# Nanobody substitutions against the putative N-acetyltransferase YafP

Target, putative N-acetyltransferase YafP from Rhodobacterales: MDIRSYEAADAGALAQVFYAAVQIGAAEVFTKAQRDAWAPRPPTAEDWAKRLDRLETVVAHGATGPIGFMSVNLDDGDLDLAFVAPEERGTGVAAALYAVIEGRARSAGLRRLQCHASPMARRFFERAGWTVVRPNPVARRGVVLDNWVMEKQLV

Starting nanobody, numbered sequentially along the chain: QVQLVESGGGLVQAGGSLRLACIASGRIFNDYEVAWFRQAPGKEREFVAAIYWRGGRTYYGESVKGRFTISRDNAKNTVYLQMNRLKPEDTAVYFCAAMQILGWFTESAEDYDFWGQGTQVTVSS

The two are predicted to dock like this:
Amino acid sequence: MDIRSYEAADAGALAQVFYAAVQIGAAEVFTKAQRDAWAPRPPTAEDWAKRLDRLETVVAHGATGPIGFMSVNLDDGDLDLAFVAPEERGTGVAAALYAVIEGRARSAGLRRLQCHASPMARRFFERAGWTVVRPNPVARRGVVLDNWVMEKQLV
Amino acid sequence: QVQLVESGGGLVQAGGSLRLACIASGRIFNDYEVAWFRQAPGKEREFVAAIYWRGGRTYYGESVKGRFTISRDNAKNTVYLQMNRLKPEDTAVYFCAAMQILGWFTESAEDYDFWGQGTQVTVSS
């Protein structure tokens, strides 16, 4: 596993990682209707590149391509995206990505990080020392998904 | 529940400026992406601009880039669209739209969950 910075050519593969993480990876915590409401289809490479624009994104590369990524806005400390391929869950990919992201946030002088976490992301971030600020249920396409605002003080 | 109300539309001469406002009820700007779309007669809705929920990142359609600016005022729960150097082809009904996003940004109108009623902008020659 090799972790490096995002390049524009990665956008299509990362969109597929996101889609698989939602549709397959979240099946234990969300119904099919909820997963379809979250990610009804894979984003296009163009849309995903726009989503990642101006974010600090790091990508974990496995033997056949990207297996996970995390994105933070270094201007305000918003950890916007955190997804790992379903087949790589529990293998340490998220922890490795997060260590790099937190290190870059500290180097940029950020004093605090925040995110909007799904149930699975919440468990990960709690183990990484984050705390819940408040519940933040999300209504998409007429379906409600559990979500939480979380934060971590870096100083 | 989110309700969106647009204002600021009207008639303006080509080359002129207009400022639209999208005023929200509810907790829209803590957790939502907000976008402007427009629809000219006989055409599909077109993405104009969007602003990410923490007020940091903005996105523009190619036809308006450099002329339009989207911004937000969280204290007033309001998103603005400043439209400069207006052209007759900017004539349309302008809609404010919002969604909570869990991982991706989109320019596709069908992905937005909440919509205002629209405000007419007419640019005369």

Nothing here has been measured in a binding experiment: the structures and the effects of every substitution are computed predictions.

## CDR2 and the CDR3 loop

The first mutant carries Trp53Arg in CDR2 and Trp104Pro in CDR3, with the starting nanobody as the baseline. The pair is predicted to be beneficial. Trp53 has no steady contact with the target, whereas Arg53 forms salt bridges with the target's Asp78 and Asp80 and reaches His116, despite lying near the like-charged Arg51. Trp104 packs against the target's Phe18, Arg41, Pro43 and Trp48; Pro104 keeps Pro43 and Trp48 and adds Asp47. A positive side chain facing two acids probably helps, but the two changes are not separated. Both are carried into the new baseline.

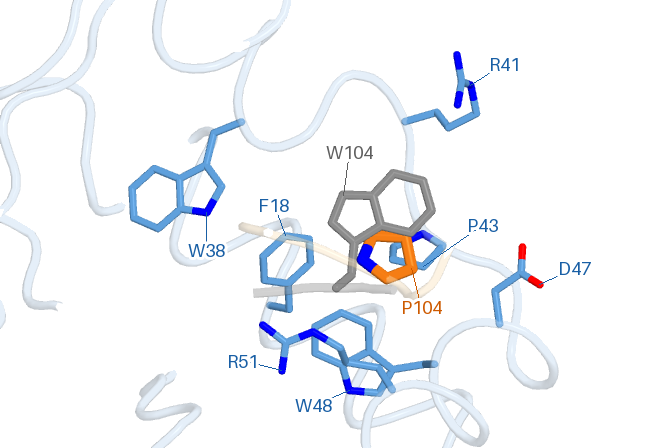
Close-up of Trp104Pro, with the old side chain in gray, the new one in orange and target residues including Phe18, Pro43, Asp47 and Trp48 in blue. Each close-up shows one of several predicted models, with close polar atoms joined by dashes; the discussion ignores those that don't recur across predictions.

Next come Leu102Tyr and Ser108Arg, both in CDR3. The modelled interface improves again. Leu102 packs on the target's Trp38, Val138 and Arg140, and its backbone hydrogen-bonds to Trp38. Tyr102 keeps the backbone bond and the packing on Trp38 and Val138, then adds contact with His116 and hydrogen bonds to His116 and Asn136. Ser108 has no steady partner, while Arg108 lies against the target's Arg41, a like charge. The larger aromatic side chain at 102 is the likelier source of the gain, though the pair is tested only together. Both substitutions join the baseline.

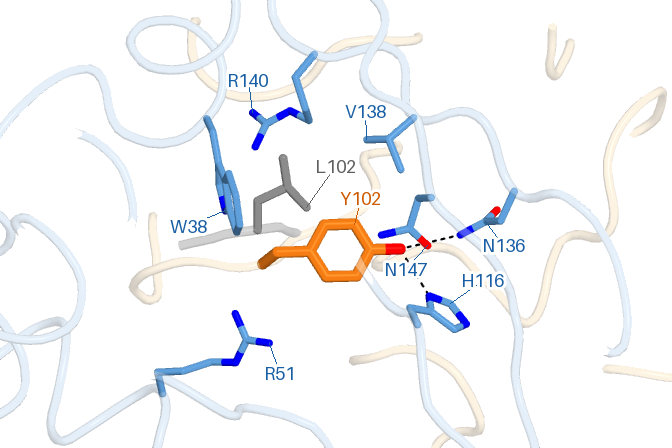
Close-up of Leu102Tyr, with target residues including Trp38, His116, Asn136 and Val138.

## From CDR1 to the CDR3 tip

Another mutant combines Arg27Asn in CDR1 with Gln100Gly in CDR3. It is predicted to be strongly deleterious, and the baseline stands. In the baseline, Arg27 hydrogen-bonds to the target's Asn136 and to the backbone of Pro137, and Gln100 hydrogen-bonds to Asn136 while packing on Val138. Asn27 makes no steady contact, and Gly100 only grazes Val138. Both new side chains are smaller, which plausibly leaves the loop around Asn136 without partners; the share owed to each is unknown.

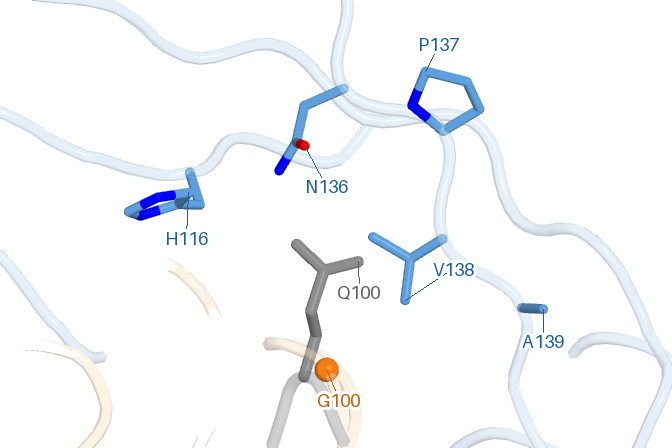
Close-up of Gln100Gly, with target residues including Asn136, Pro137 and Val138.

The following mutant pairs Arg53Ser in CDR2 with Gly103Glu in CDR3. The modelled interface deteriorates badly, so neither change is kept. Ser53 loses the salt bridges to the target's Asp78 and Asp80 and the contact with His116. Glu103 keeps the backbone hydrogen bond to Arg51 and gains salt bridges with Arg140 and Arg141, yet these do not rescue the design. Losing the positive charge at 53 is a reasonable explanation, although a cost from replacing glycine cannot be excluded.

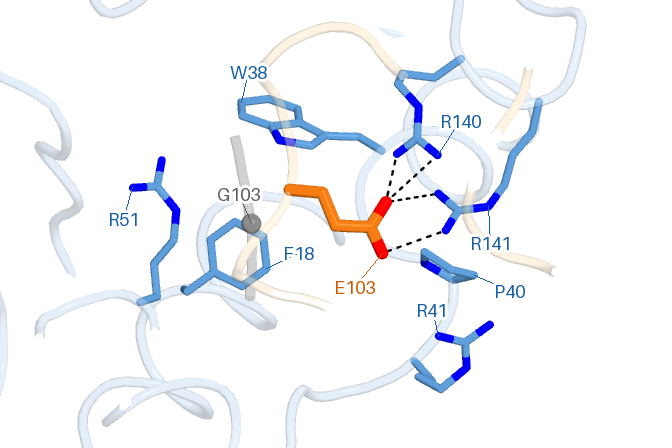
Close-up of Gly103Glu, with target residues including Arg51, Arg140 and Arg141.

Pro104Val and Phe105Glu sit side by side in CDR3. Together they are predicted to be strongly deleterious, and the baseline is unchanged. Pro104 packs on the target's Phe18, Pro43, Asp47 and Trp48, but Val104 does little more than brush Arg51. Phe105 packs on Lys50 and shares a backbone-to-backbone hydrogen bond with Asp47; Glu105 loses both and places its negative charge near that of Asp47. Repulsion there probably contributes, alongside the lost packing at 104.

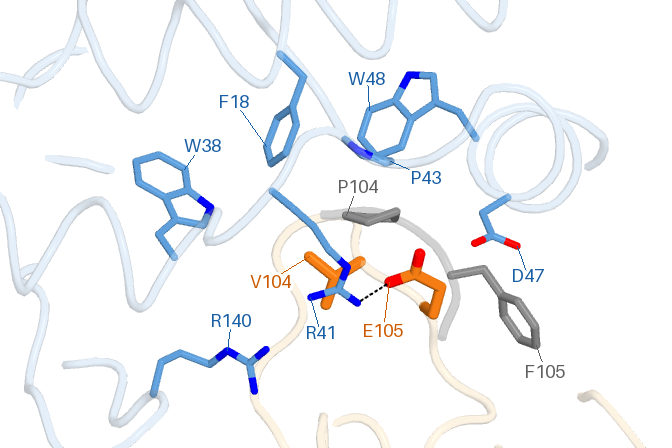
Close-up of Pro104Val and Phe105Glu, with target residues including Phe18, Pro43, Asp47 and Trp48.

## Across CDR1, CDR2 and CDR3

Ile28Ala in CDR1 is tested with Tyr59Arg in CDR2. This mutant is predicted to be neutral, and the baseline is retained. Ile28 packs on the target's Arg134, and Tyr59 packs on Lys50 and hydrogen-bonds to its backbone. Both replacements lose all steady contact. These contacts therefore seem to matter little, unless a gain at one position hides a loss at the other.

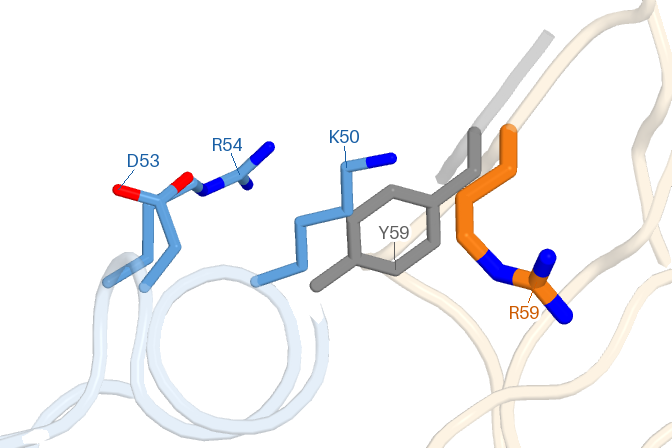
Close-up of Tyr59Arg, with the target's Lys50, Asp53 and Arg54.

In CDR3, Ile101Val is joined by Phe114Ile. The outcome is again neutral, with no change of baseline. Val101 keeps the backbone hydrogen bond to the target's Arg51 that Ile101 makes. Phe114 has only a marginal contact with Ala139, and Ile114 has none that is steady. Both replacements stay nonpolar and give up almost nothing, which fits the result.

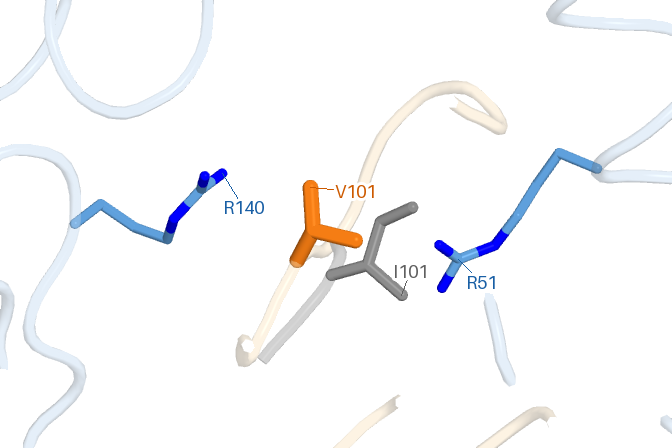
Close-up of Ile101Val, with the target's Arg51 and Arg140.

Arg54Leu in CDR2 is then combined with Ile101Asn in CDR3. The pair is predicted to be beneficial, and both substitutions enter the baseline. Leu54 still packs on the target's Asp78, as Arg54 does, and Asn101 keeps the backbone hydrogen bond to Arg51. Elsewhere, the nanobody's Glu33 gains a salt bridge with Arg51, while Arg108 loses its packing on Arg41. The direct contacts at the two changed positions hardly differ, so they do not explain the improvement.

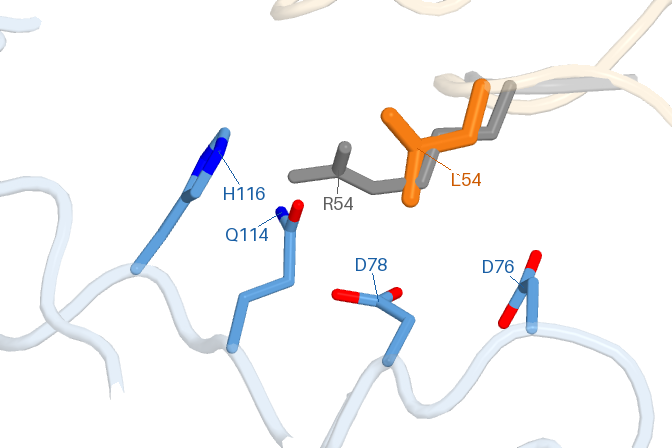
Close-up of Arg54Leu, with target residues including Asp78 and His116.

## Arginines of CDR1 and CDR2

The next mutant brings Arg57Tyr in CDR2 and Gln100Met in CDR3. It is predicted to be deleterious, and the baseline holds. Arg57 forms a salt bridge with the target's Asp80, hydrogen-bonds to the backbone of Arg51 and packs on Leu55. Tyr57 shifts to Arg54 instead, packing on it and hydrogen-bonding to its backbone. Met100 keeps the packing on Val138 but loses the hydrogen bond to Asn136. Neither newcomer can replace the charge or polar group it displaces, a likely reason for the decline.

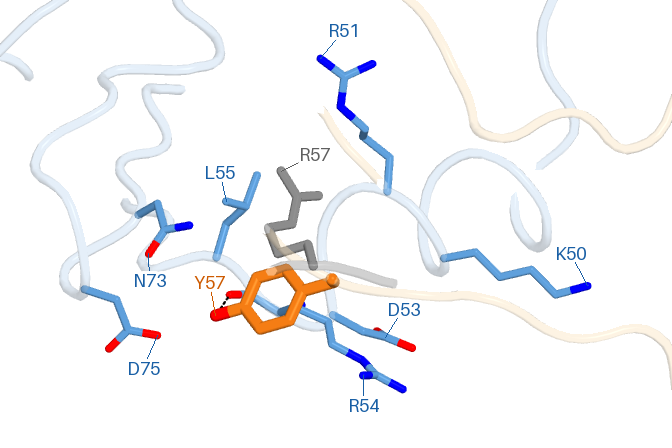
Close-up of Arg57Tyr, with target residues including Arg51, Arg54 and Leu55.

Arg27Gly in CDR1 appears with Gly103Asp in CDR3. The modelled interface deteriorates sharply, and both changes are dropped. Gly27 has no side chain to hold the target's Asn136 or the backbone of Pro137. Asp103 retains the backbone hydrogen bond to Arg51 and adds salt bridges with Arg140 and Arg141, but they bring no net benefit. Loss of the arginine is one plausible cause; the new acid at 103 remains another.

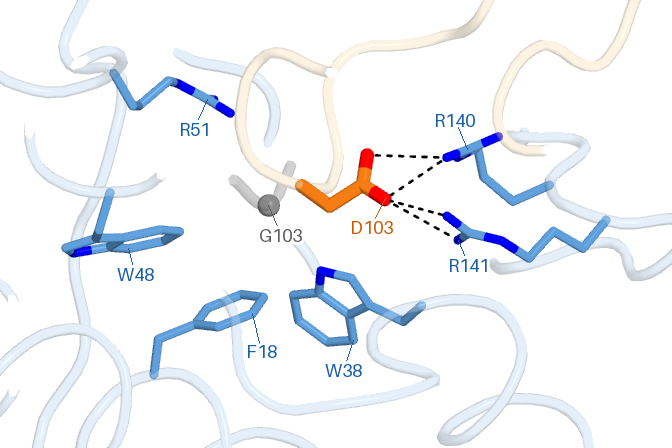
Close-up of Gly103Asp, with target residues including Arg51, Arg140 and Arg141.

Arg53Gln in CDR2 and Asp113Glu in CDR3 form another pair. They are predicted to be strongly deleterious, leaving the baseline as it is. Arg53 has its salt bridges with the target's Asp78 and Asp80, and Asp113 has one with Arg140 plus a hydrogen bond to the backbone of Arg141. The model places neither new side chain reliably, so their contacts cannot be read. Glutamine's lack of charge is a probable handicap opposite the two acids, while the effect of lengthening Asp113 stays open.

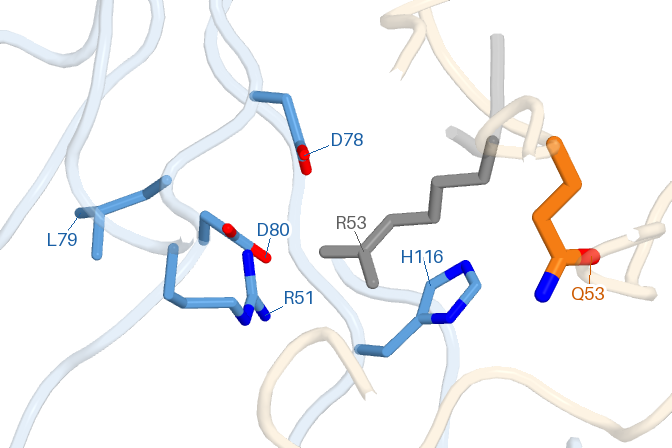
Close-up of Arg53Gln, with target residues including Asp78, Asp80 and His116.

Arg57Glu in CDR2 is paired with Pro104Leu in CDR3. The prediction is strongly deleterious, and the baseline remains. Glu57 reverses the charge that pairs with the target's Asp80 and now only packs on Arg54. Leu104 holds on to Pro43 but loses Phe18, Asp47 and Trp48. An acid in place of the arginine is poorly suited to Asp80, though the lost packing at 104 may weigh as much.

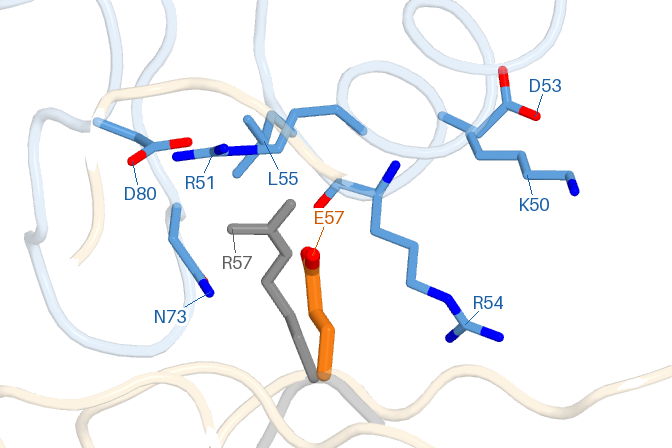
Close-up of Arg57Glu, with target residues including Arg51, Arg54 and Asp80.

## The middle of CDR3

Asn101Glu and Pro104Gly both fall in this stretch. The modelled interface becomes far worse, and the baseline does not move. Glu101 gives up the backbone hydrogen bond to the target's Arg51 and turns to His116 and Val138. Gly104 barely meets Arg51 and loses Pro104's whole packing surface, while neighbouring Tyr102 loses its backbone bond to Trp38. With no side chain, glycine cannot fill the site of the proline, but Glu101 may also disturb the loop.

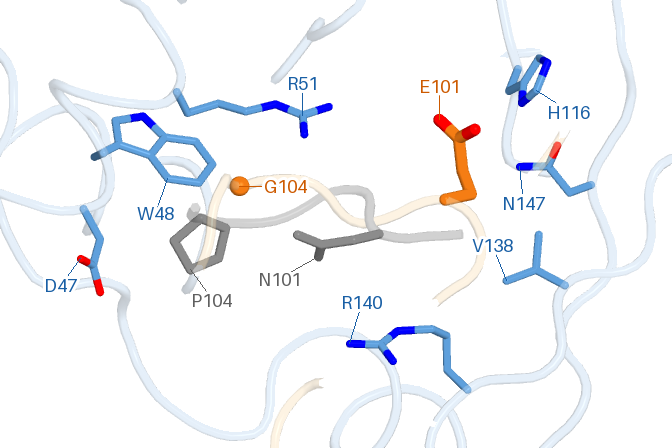
Close-up of Asn101Glu and Pro104Gly, with target residues including Asp47, Trp48, Arg51 and His116.

Tyr102Phe and Phe105Tyr move a hydroxyl group from one ring to the other. This exchange is predicted to be neutral, so the baseline stays. Phe102 loses the hydrogen bonds to the target's His116 and Asn136, yet still packs on Trp38, His116 and Val138. Tyr105 keeps the backbone bonding with Asp47 and the packing on Lys50, and adds Arg51. The aromatic rings seem to matter more than where the hydroxyl sits, although opposing effects could cancel.

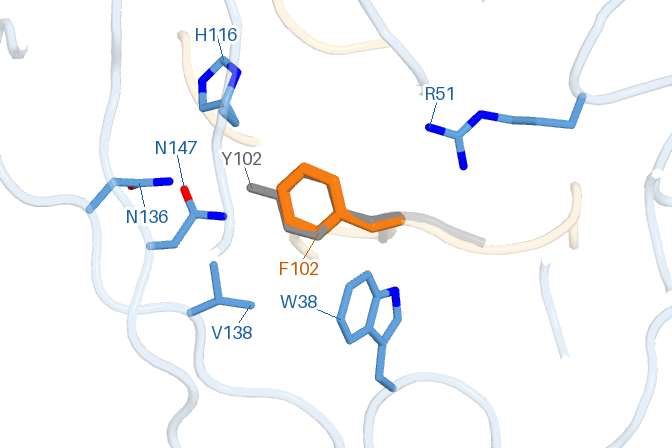
Close-up of Tyr102Phe, with target residues including Trp38, His116, Asn136 and Val138.

Thr58Ile in CDR2 accompanies Pro104Lys in CDR3. The pair is predicted to be strongly deleterious and is not adopted. Ile58 preserves the backbone hydrogen bond to the target's Arg54. Lys104 abandons Phe18, Pro43, Asp47 and Trp48, packs on Arg51 and comes near the like-charged Arg141. A positive charge beside the target's arginines is a likely penalty, and position 104 shows the clearer loss.

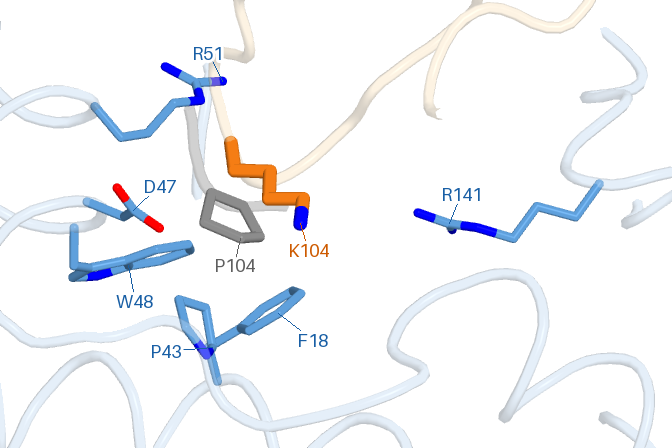
Close-up of Pro104Lys, with target residues including Pro43, Asp47, Trp48 and Arg51.

## The best design

The best design overall is the baseline that carries Trp53Arg, Arg54Leu, Ile101Asn, Leu102Tyr, Trp104Pro and Ser108Arg. Its modelled interface is predicted to be far better than that of the starting nanobody.

Best design: QVQLVESGGGLVQAGGSLRLACIASGRIFNDYEVAWFRQAPGKEREFVAAIYRLGGRTYYGESVKGRFTISRDNAKNTVYLQMNRLKPEDTAVYFCAAMQNYGPFTERAEDYDFWGQGTQVTVSS

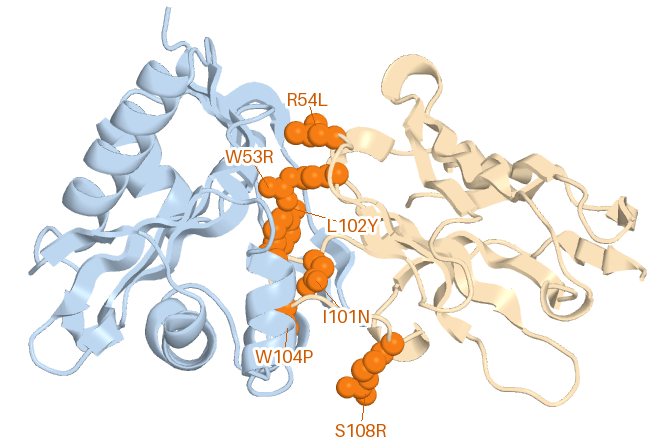
The whole final complex, with the target in pale blue, the nanobody in pale orange and the side chains that differ from the start as orange spheres.

## What this target wants from a binder

The predictions favor positive side chains in CDR2 facing the target's Asp78 and Asp80. Arginine suits position 53, where serine and glutamine both accompany large losses, and position 57, where tyrosine and glutamate do. In CDR1, Arg27 appears worth keeping for the loop at Asn136 and Pro137. Every one of these replacements is tested beside a second change, so the evidence is consistent rather than isolated.

In CDR3, position 102 favors an aromatic ring against Trp38, His116 and Val138, with or without a hydroxyl. Position 104 favors proline in the pocket of Phe18, Pro43, Asp47 and Trp48: valine, leucine, glycine and lysine all lose most of that packing in mutants that fare far worse. Position 105 accepts phenylalanine or tyrosine, while glutamate beside Asp47 looks unwise.

Some positions are more forgiving. Residues 28, 59 and 114 tolerate the changes tried, and 101 accepts isoleucine, valine or asparagine, but glutamate there is doubtful. Acids at 103 are best avoided despite the salt bridges they form, and Gln100 and Asp113 are safest left alone until each is tested by itself.